# Side-chain substitutions in a minibinder against a DUF6984 domain-containing protein

A surface that mixes hydrophobic and charged side chains poses a double problem: a binder must cover the nonpolar groups while leaving each charge either a partner or access to water. The site on the DUF6984 domain-containing protein from the Rhizobium/Agrobacterium group is such a surface, spread across β-strands and loops. All structures and binding outcomes here come from computation, not from measurement.

Target sequence: MGDAPDWRSLTDNEKRIVKNLLGDELAQPSWEINGYFAREIDEYGSLALMLHNERTSPENGRMRPVASGYFDDDNQKDVMGPMVELILFEQNNVLSELQIFRSDGSPMKKEIDPDGIFLIWRRHAA

Starting minibinder, 77 residues: GVYLYVRQRNGGATYRVADEDGNVLANMVVDLEDDEDLEELADVLIDLSDIFEDAIEEFRENYGDLYDLIERFLRRR

Co-folded model of the target and the binder:
């Protein structure tokens, strides 16, 4: 087993992804992405998220989805076809994971453009 | 008709409904351990069945495990 990646700052692209998923609707101090480290989880680029300098209580509770979106990584323009899906999770009111996957399990066809994320769902959207 | 897209992930499911022209009619993420989310999903499926006779059968055929979960939830209330 090789060494797992350590926690790092999010890239500008990763920050934009999270900001676009949250939008103004879900903005709150505890979800300000500049306050987080990221650790890479998988080859899709999924991220574990952890607050800076936080000796957070070790919580093993369940993660809850709060926002999601899609990215058309191969320009098929088919809302029923396979696409990249992004889901942002929280645990105990702290962002915990940005999950990224392609719905058919195949490798992503291109890098996610945060401005191309669409069909955004946010918990408690009216 | 409409087309139903569901993808089940650990702890949740993404749920999307589109018409034949690709217009998205519903879009949500459901926490399968959250009764309020399951109620919302059940309500959407019931509303769709009022409009499209085949919607529930298509859902059962393609997403049977999720259908069974929702059906058990509805029986309990």
């Amino acid at each position: 087993m090789g060494d797992a990646p350590d926690w790092r700052s999010l890239t500008d692209n990763e920050k934009r992804i999270v900001k676009n998923l949250l939008g103004d609707e879900l903005a709150q101090p505890s979800w300000e992405i500049n306050g987080y480290f990221a650790r890479e989880i998988d080859e899709y680029g999924s991220l574990a998220l952890m607050l800076h300098n936080e000796r957070t209580s070790p919580e093993n509770g369940r993660m809850r989805p709060v926002a999601s979106g899609y990215f058309d990584d191969d320009n098929q323009k088919d809302v029923m076809g396979p696409m990249v899906e992004l889901i942002l999770f929280e645990q105990n009111n702290v962002l915990s994971e940005l999950q990224i996957f392609r719905s058919d399990g195949s490798p992503m066809k291109k890098e996610i453009d945060p401005d191309g994320i669409f069909l955004i769902w946010r918990r408690h959207a009216a | 008709g409409v087309y139903l897209y569901v993808r089940q992930r650990n702890g949740g499911a993404t749920y999307r409904v589109a018409d034949e022209d690709g217009n998205v009619l519903a879009n949500m993420v459901v926490d399968l351990e959250d009764d309020e989310d399951l109620e919302e999903l059940a309500d959407v499926l019931i509303d769709l069945s009022d409009i499209f006779e085949d919607a529930i059968e298509e859902f059962r055929e393609n997403y049977g495990d999720l259908y069974d979960l929702i059906e058990r939830f509805l029986r309990r209330r």

The target's strands present P65, Y70, I87, F89 and F101 alongside acidic E85. Its loops add hydrophobic V79, M80, L119 and W121 and basic R62 and R123. The starting binder meets them with three strands, adjoining loops and its first helix. Each step alters the parent sequence, meaning the best design so far, and is compared with it.

## Step 1. G22V and N27M

Against the target, the G22V/N27M variant is predicted to perform worse than the parent sequence. Binder N27, on strand 3, hydrogen-bonds to the backbone of target L119, while loop residue G22 only grazes target V79. The variant cannot be placed with confidence. Methionine lacks the amide for that bond, and valine may strain a glycine loop, but their effects cannot be separated. Neither is kept.

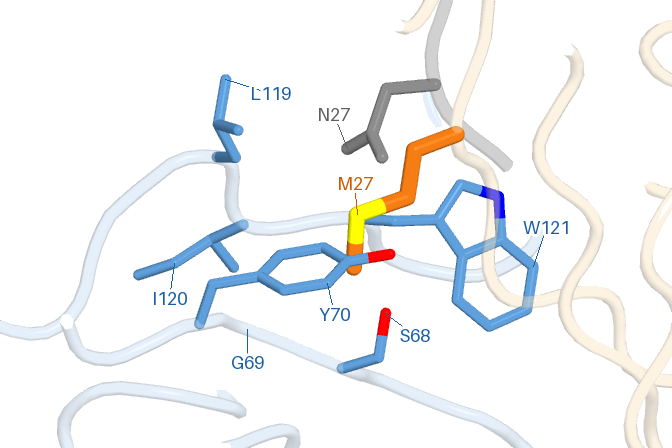
N27M overlaid on the parent's pose, with the old side chain gray, the new one orange, and target residues including Y70, L119 and W121 blue. The close-ups each come from a single predicted structure, whose polar contacts are dashed; the description keeps to bonds found in a majority of the models.

## Step 2. R9K and R16K

The R9K/R16K variant's predicted engagement with the target likely remains steady. On binder strand 1, K9 lies against target F101 as the arginine does, and also reaches Q99. On strand 2, K16 preserves the contact with target Y70 and the hydrogen bond to the V79 backbone, and adds packing against M80. Another long, basic side chain apparently serves the same roles. The parent sequence stays.

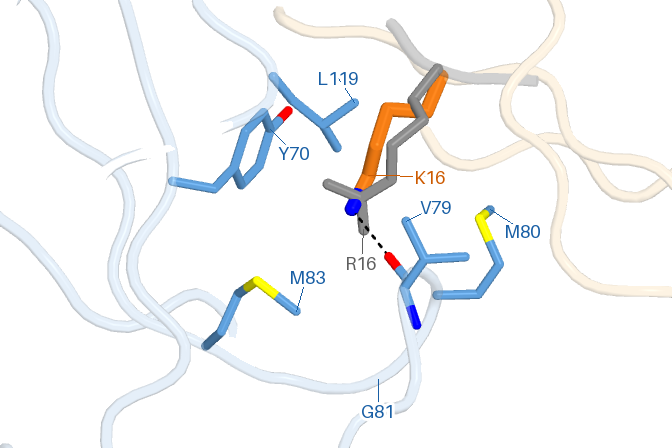
R16K with target Y70, V79, M80, G81, M83 and L119.

## Step 3. R9G

The modelled complex between the target and the R9G variant is about as tight as that of the parent sequence. Removing the side chain ends its contact with target F101. Elsewhere, binder R7 gains a salt bridge to target E85, and binder R16 a hydrogen bond to target Y70. These may compensate, or R9 may contribute little. The substitution is not carried forward.

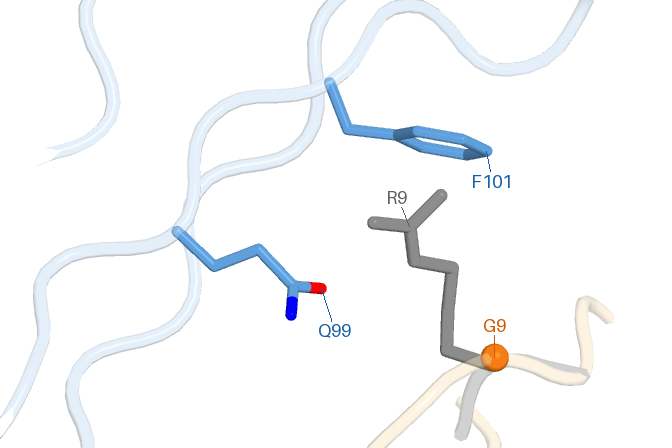
R9G with target Q99 and F101.

## Step 4. D34L

If the binder undergoes D34L, its complex with the target is expected to form less readily. In the parent sequence, loop residue D34 makes a salt bridge with target R64; the variant yields no reliable arrangement. Leucine removes the charge and puts a hydrophobic group in a polar setting, and either could account for the decline. D34 is retained.

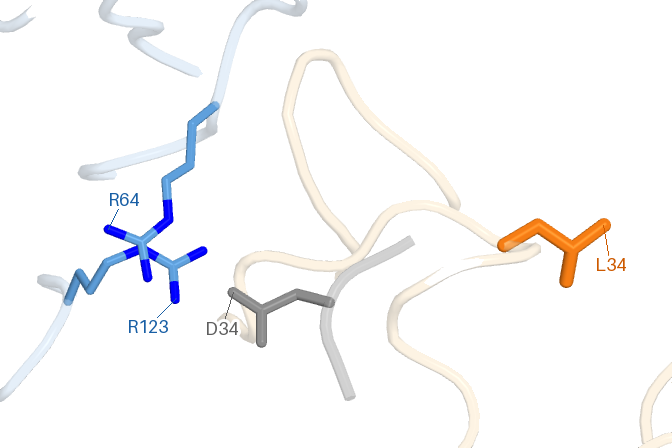
D34L overlaid on the parent's pose, with target R64 and R123.

## Step 5. L4I

Computed against the parent sequence, L4I is essentially flat for binding. Binder L4, on strand 1, only brushes target M80, and isoleucine has no persistent target contact. Neighbouring binder Y5 loses its hydrogen bond to target E85 without evident cost, which suggests that this bond is dispensable. The parent sequence is unchanged.

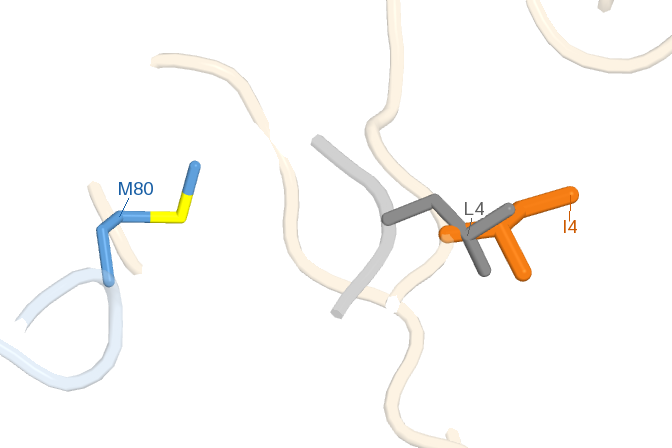
L4I with target M80.

## Step 6. Y5Q

Against the target, the Y5Q variant performs worse than the parent sequence in the prediction. Binder Y5 rests against target M80 and hydrogen-bonds to E85, whereas the glutamine variant has no well-defined binding mode. Since step 5 tolerates loss of that hydrogen bond, the likelier cause is loss of the aromatic ring, a broad surface well suited to methionine. Tyrosine stays.

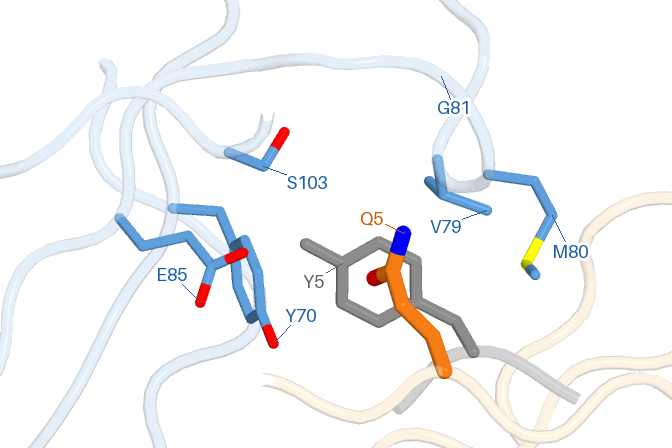
Y5Q with target residues including M80, G81, E85 and S103.

## Step 7. R7T and G22K

The R7T/G22K variant's modelled engagement with the target likely holds level. Binder R7 lies against target S103; threonine instead hydrogen-bonds to target E85 and packs against both E85 and F101. Binder K22 only skims target D78 and V79. Binder R16 gains a hydrogen bond to the target G81 backbone, while binder Y5 loses its bond to E85. The contacts are rearranged without clear benefit, and the pair is not adopted.

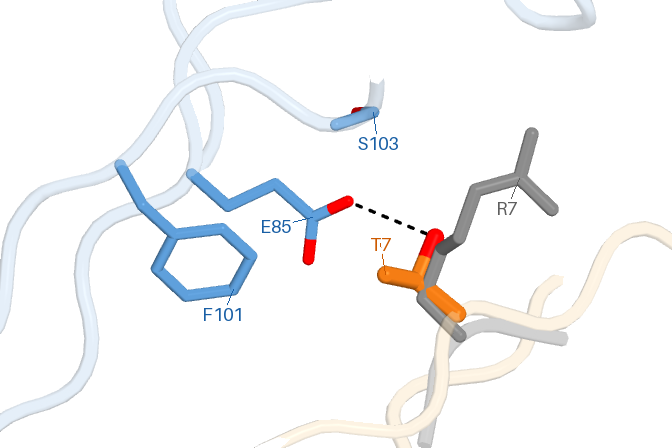
R7T with target E85, F101 and S103.

## Step 8. V24M

The V24M variant is predicted to bind the target less tightly than the parent sequence does. Binder V24 sits in a loop against target V79 and L119, and with methionine the binder's placement becomes uncertain. Both side chains are hydrophobic, so shape probably matters: compact valine may fit where a longer, flexible chain does not. V24 is retained.

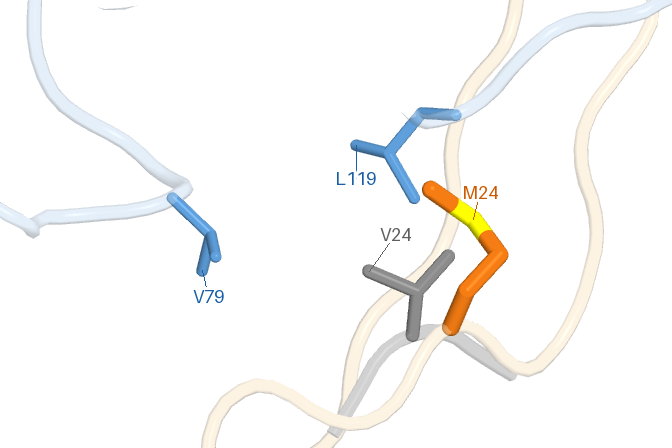
V24M with target V79 and L119.

## Step 9. Y5Q and A18F

If the binder undergoes Y5Q and A18F, its complex is predicted to form less readily. Binder Y5 and A18, on strands 1 and 2, both contact target M80, and the double variant has no dependable pose. Y5Q is already unfavourable alone, so the result shows only that a new ring at position 18 does not rescue it. Both substitutions are discarded.

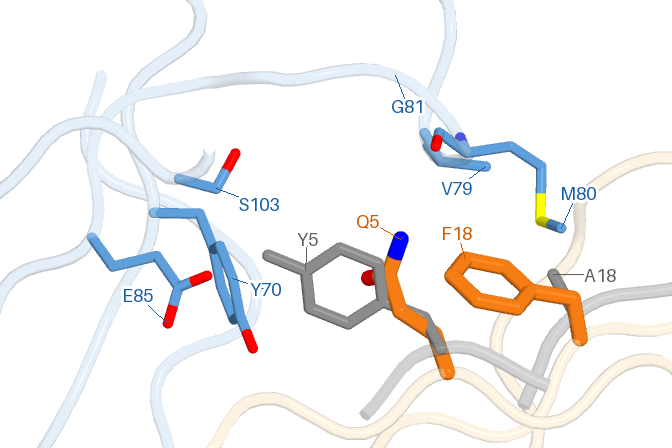
Y5Q and A18F with target residues including Y70, V79, M80 and E85.

## Step 10. D37K

Computed against the parent sequence, D37K is negative for binding. Binder D37, on helix 1, forms a salt bridge with target R123. The variant's contacts cannot be assigned reliably, but reversing the charge would plausibly replace attraction with repulsion. As in step 4, an acid facing a target arginine appears useful, and D37 stays.

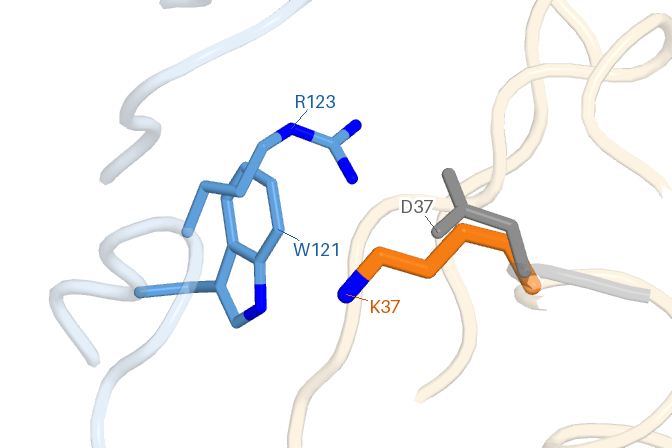
D37K overlaid on the parent's pose, with target W121 and R123.

## Step 11. L4I and R7T

Against the target, the L4I/R7T variant is predicted to perform better than the parent sequence. Binder position 7 trades its contact with target S103 for a hydrogen bond to E85 and packing against F101, while binder I4 makes no lasting target contact. Binder Y5 shifts its hydrogen bond from target E85 to the M80 backbone. New hydrogen bonds also join the binder N10 backbone to target Q99, and binder R16 to the target G81 backbone.

Threonine offers both a hydroxyl and a methyl group to this mixed surface, and both new residues are β-branched, which may steady strand 1. Neither earns sole credit, since L4I alone and R7T with G22K are neutral. The double variant becomes the parent sequence.

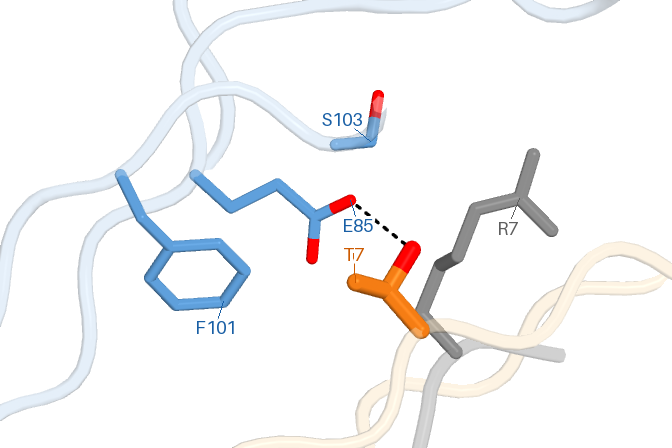
R7T with target E85, F101 and S103.

## Step 12. E33Q

The E33Q variant's computed engagement with the target likely remains steady. Binder loop residue E33 both packs against target R62 and forms a salt bridge with it; glutamine keeps only the packing. The charge may be redundant because binder D31 also pairs with R62. The substitution is not kept.

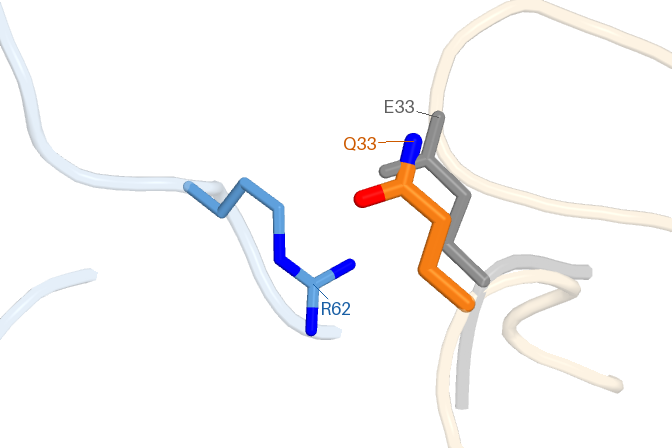
E33Q with target R62.

## Step 13. G12V

The modelled complex between the target and the G12V variant is far tighter than that of the parent sequence. Binder G12, on strand 2, has no consistent target contact, whereas valine packs against target F89. Binder Y5 gains packing with target G81 and S103, and binder R16 with target M80, although the hydrogen bonds acquired by Y5 and N10 in step 11 disappear.

Valine probably helps by covering an aromatic surface that glycine cannot reach, and it may also stiffen the strand. G12V joins the parent sequence.

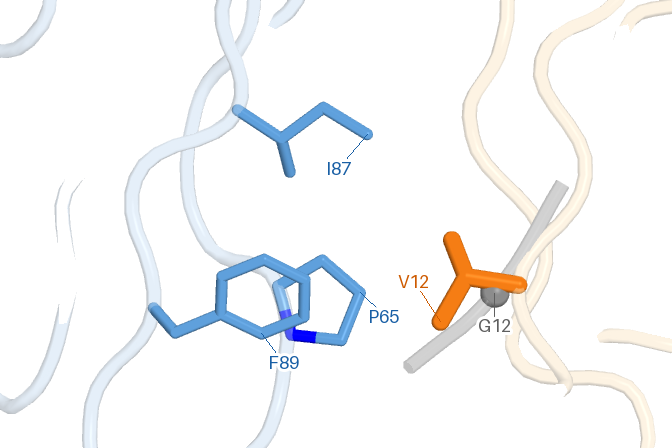
G12V with target P65, I87 and F89.

## Step 14. G22K and I70V

If the binder undergoes G22K and I70V, its complex is expected to form about as readily. Binder G22 grazes target V79, and lysine extends this only to glancing contacts with K77 and D78. Binder position 70, on helix 3, has no stable target contact with either side chain. Both positions seem peripheral, and neither substitution is carried forward.

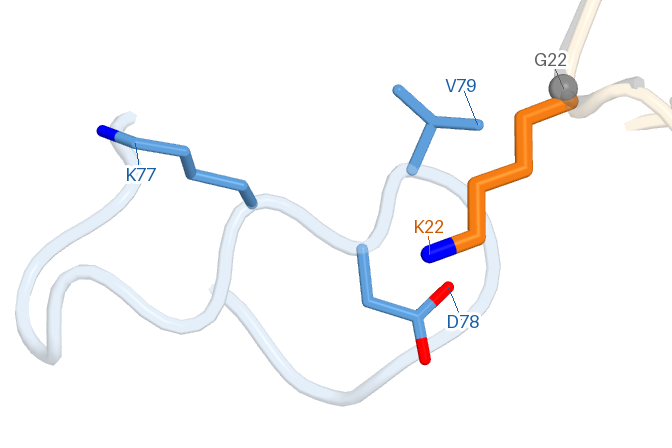
G22K with target K77, D78 and V79.

## Step 15. Y15F

Computed against the parent sequence, Y15F is positive for binding. This binder residue on strand 2 makes only marginal contact with target Y70, with or without its hydroxyl, so the contacts do not explain the gain. An effect on the binder's own packing is possible but not established. Y15F enters the parent sequence.

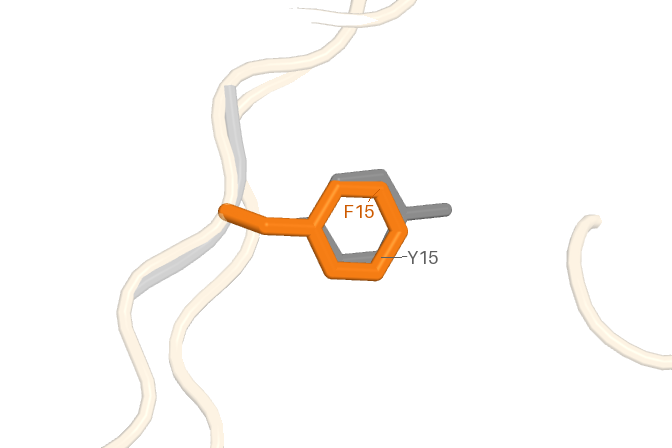
Y15F, with no target residue close enough to be drawn.

## Step 16. V29Y

Against the target, the V29Y variant is predicted to perform far worse than the parent sequence. Binder V29, on strand 3, nestles against target P65 and W121, and no trustworthy complex emerges with tyrosine. These rigid rings probably leave room for a small aliphatic group but not for a bulky phenol. V29 is retained.

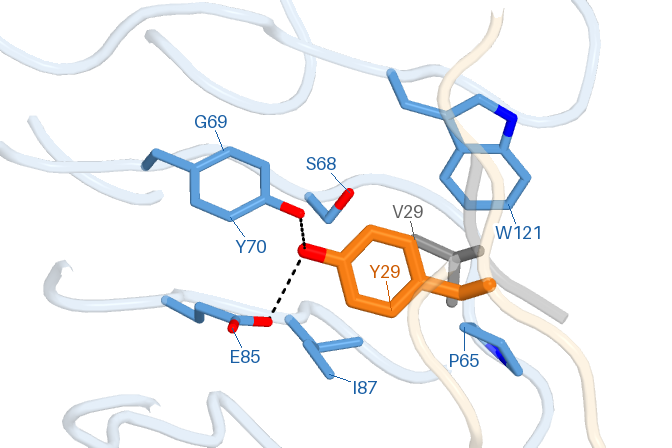
V29Y with target residues including P65, Y70, I87 and W121.

## Step 17. A18V

The A18V variant's predicted engagement with the target likely stays much the same. Binder A18 contacts target M80, and valine reaches V79 as well. However, binder Y5 loses its packing with target S103, binder T7 its packing with target E85, and binder R16 its hydrogen bond to target Y70. The local gain may be offset by these losses. Alanine stays.

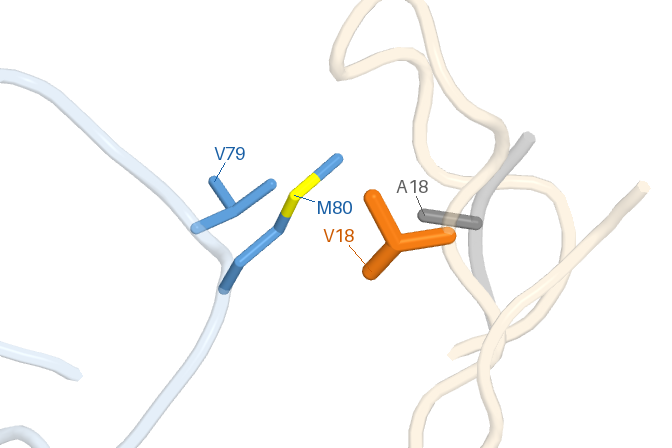
A18V with target V79 and M80.

## Step 18. E33Q

The E33Q variant, now in a background containing V12 and F15, is computed to bind about as tightly as the parent sequence. The salt bridge from binder E33 to target R62 gives way to a faint contact. Agreement with step 12 strengthens the inference that this charge is dispensable. The substitution is not adopted.

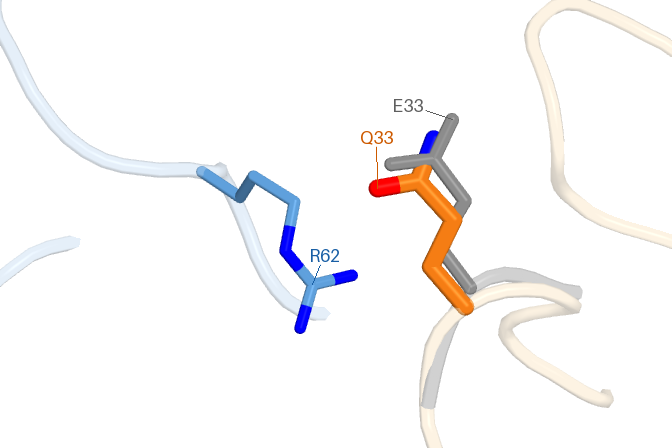
E33Q with target R62.

## The best design and what the target favours

The best design in the series carries L4I, R7T, G12V and Y15F. It is predicted to bind far better than the starting design, and its interface is modelled with confidence.

Final sequence: GVYIYVTQRNGVATFRVADEDGNVLANMVVDLEDDEDLEELADVLIDLSDIFEDAIEEFRENYGDLYDLIERFLRRR

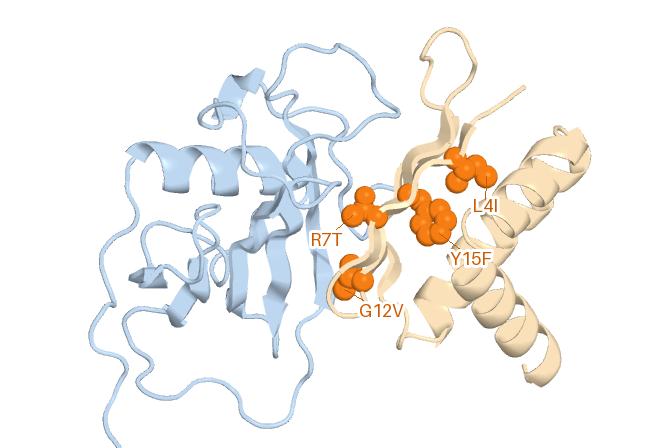
The whole final complex, with the target pale blue, the binder pale orange and the side chains that differ from the start as orange spheres.

The predictions favour compact hydrophobic side chains at three binder positions: V12 against target F89, V24 against target V79 and L119, and V29 against target P65 and W121. Size appears important, since glycine at 12, methionine at 24 and tyrosine at 29 all fare worse than valine. Beside target M80, tyrosine is preferred to glutamine at binder position 5, while position 18 accepts alanine or valine.

Target E85 has polar partners in the best model: hydrogen bonds from binder T7 and T14 and a salt bridge from binder R16, which also bonds to target Y70, S103 and the backbone of V79 and G81. Binder T7 is favoured together with I4, and F15 is favoured for reasons the contacts leave open. Binder N27 bonds to the target L119 backbone, although its contribution is never isolated.

Toward the target's arginines, the predictions favour keeping binder D37 opposite R123, and also binder D34, even though its starting salt bridge to target R64 is not among the final contacts. Binder D31 pairs with target R62 but is untested, while positions 9 and 33 tolerate the substitutions tried. The changes to avoid, by these predictions, are enlarging the valines at 24 and 29, removing the ring at 5, and making 34 hydrophobic or 37 basic.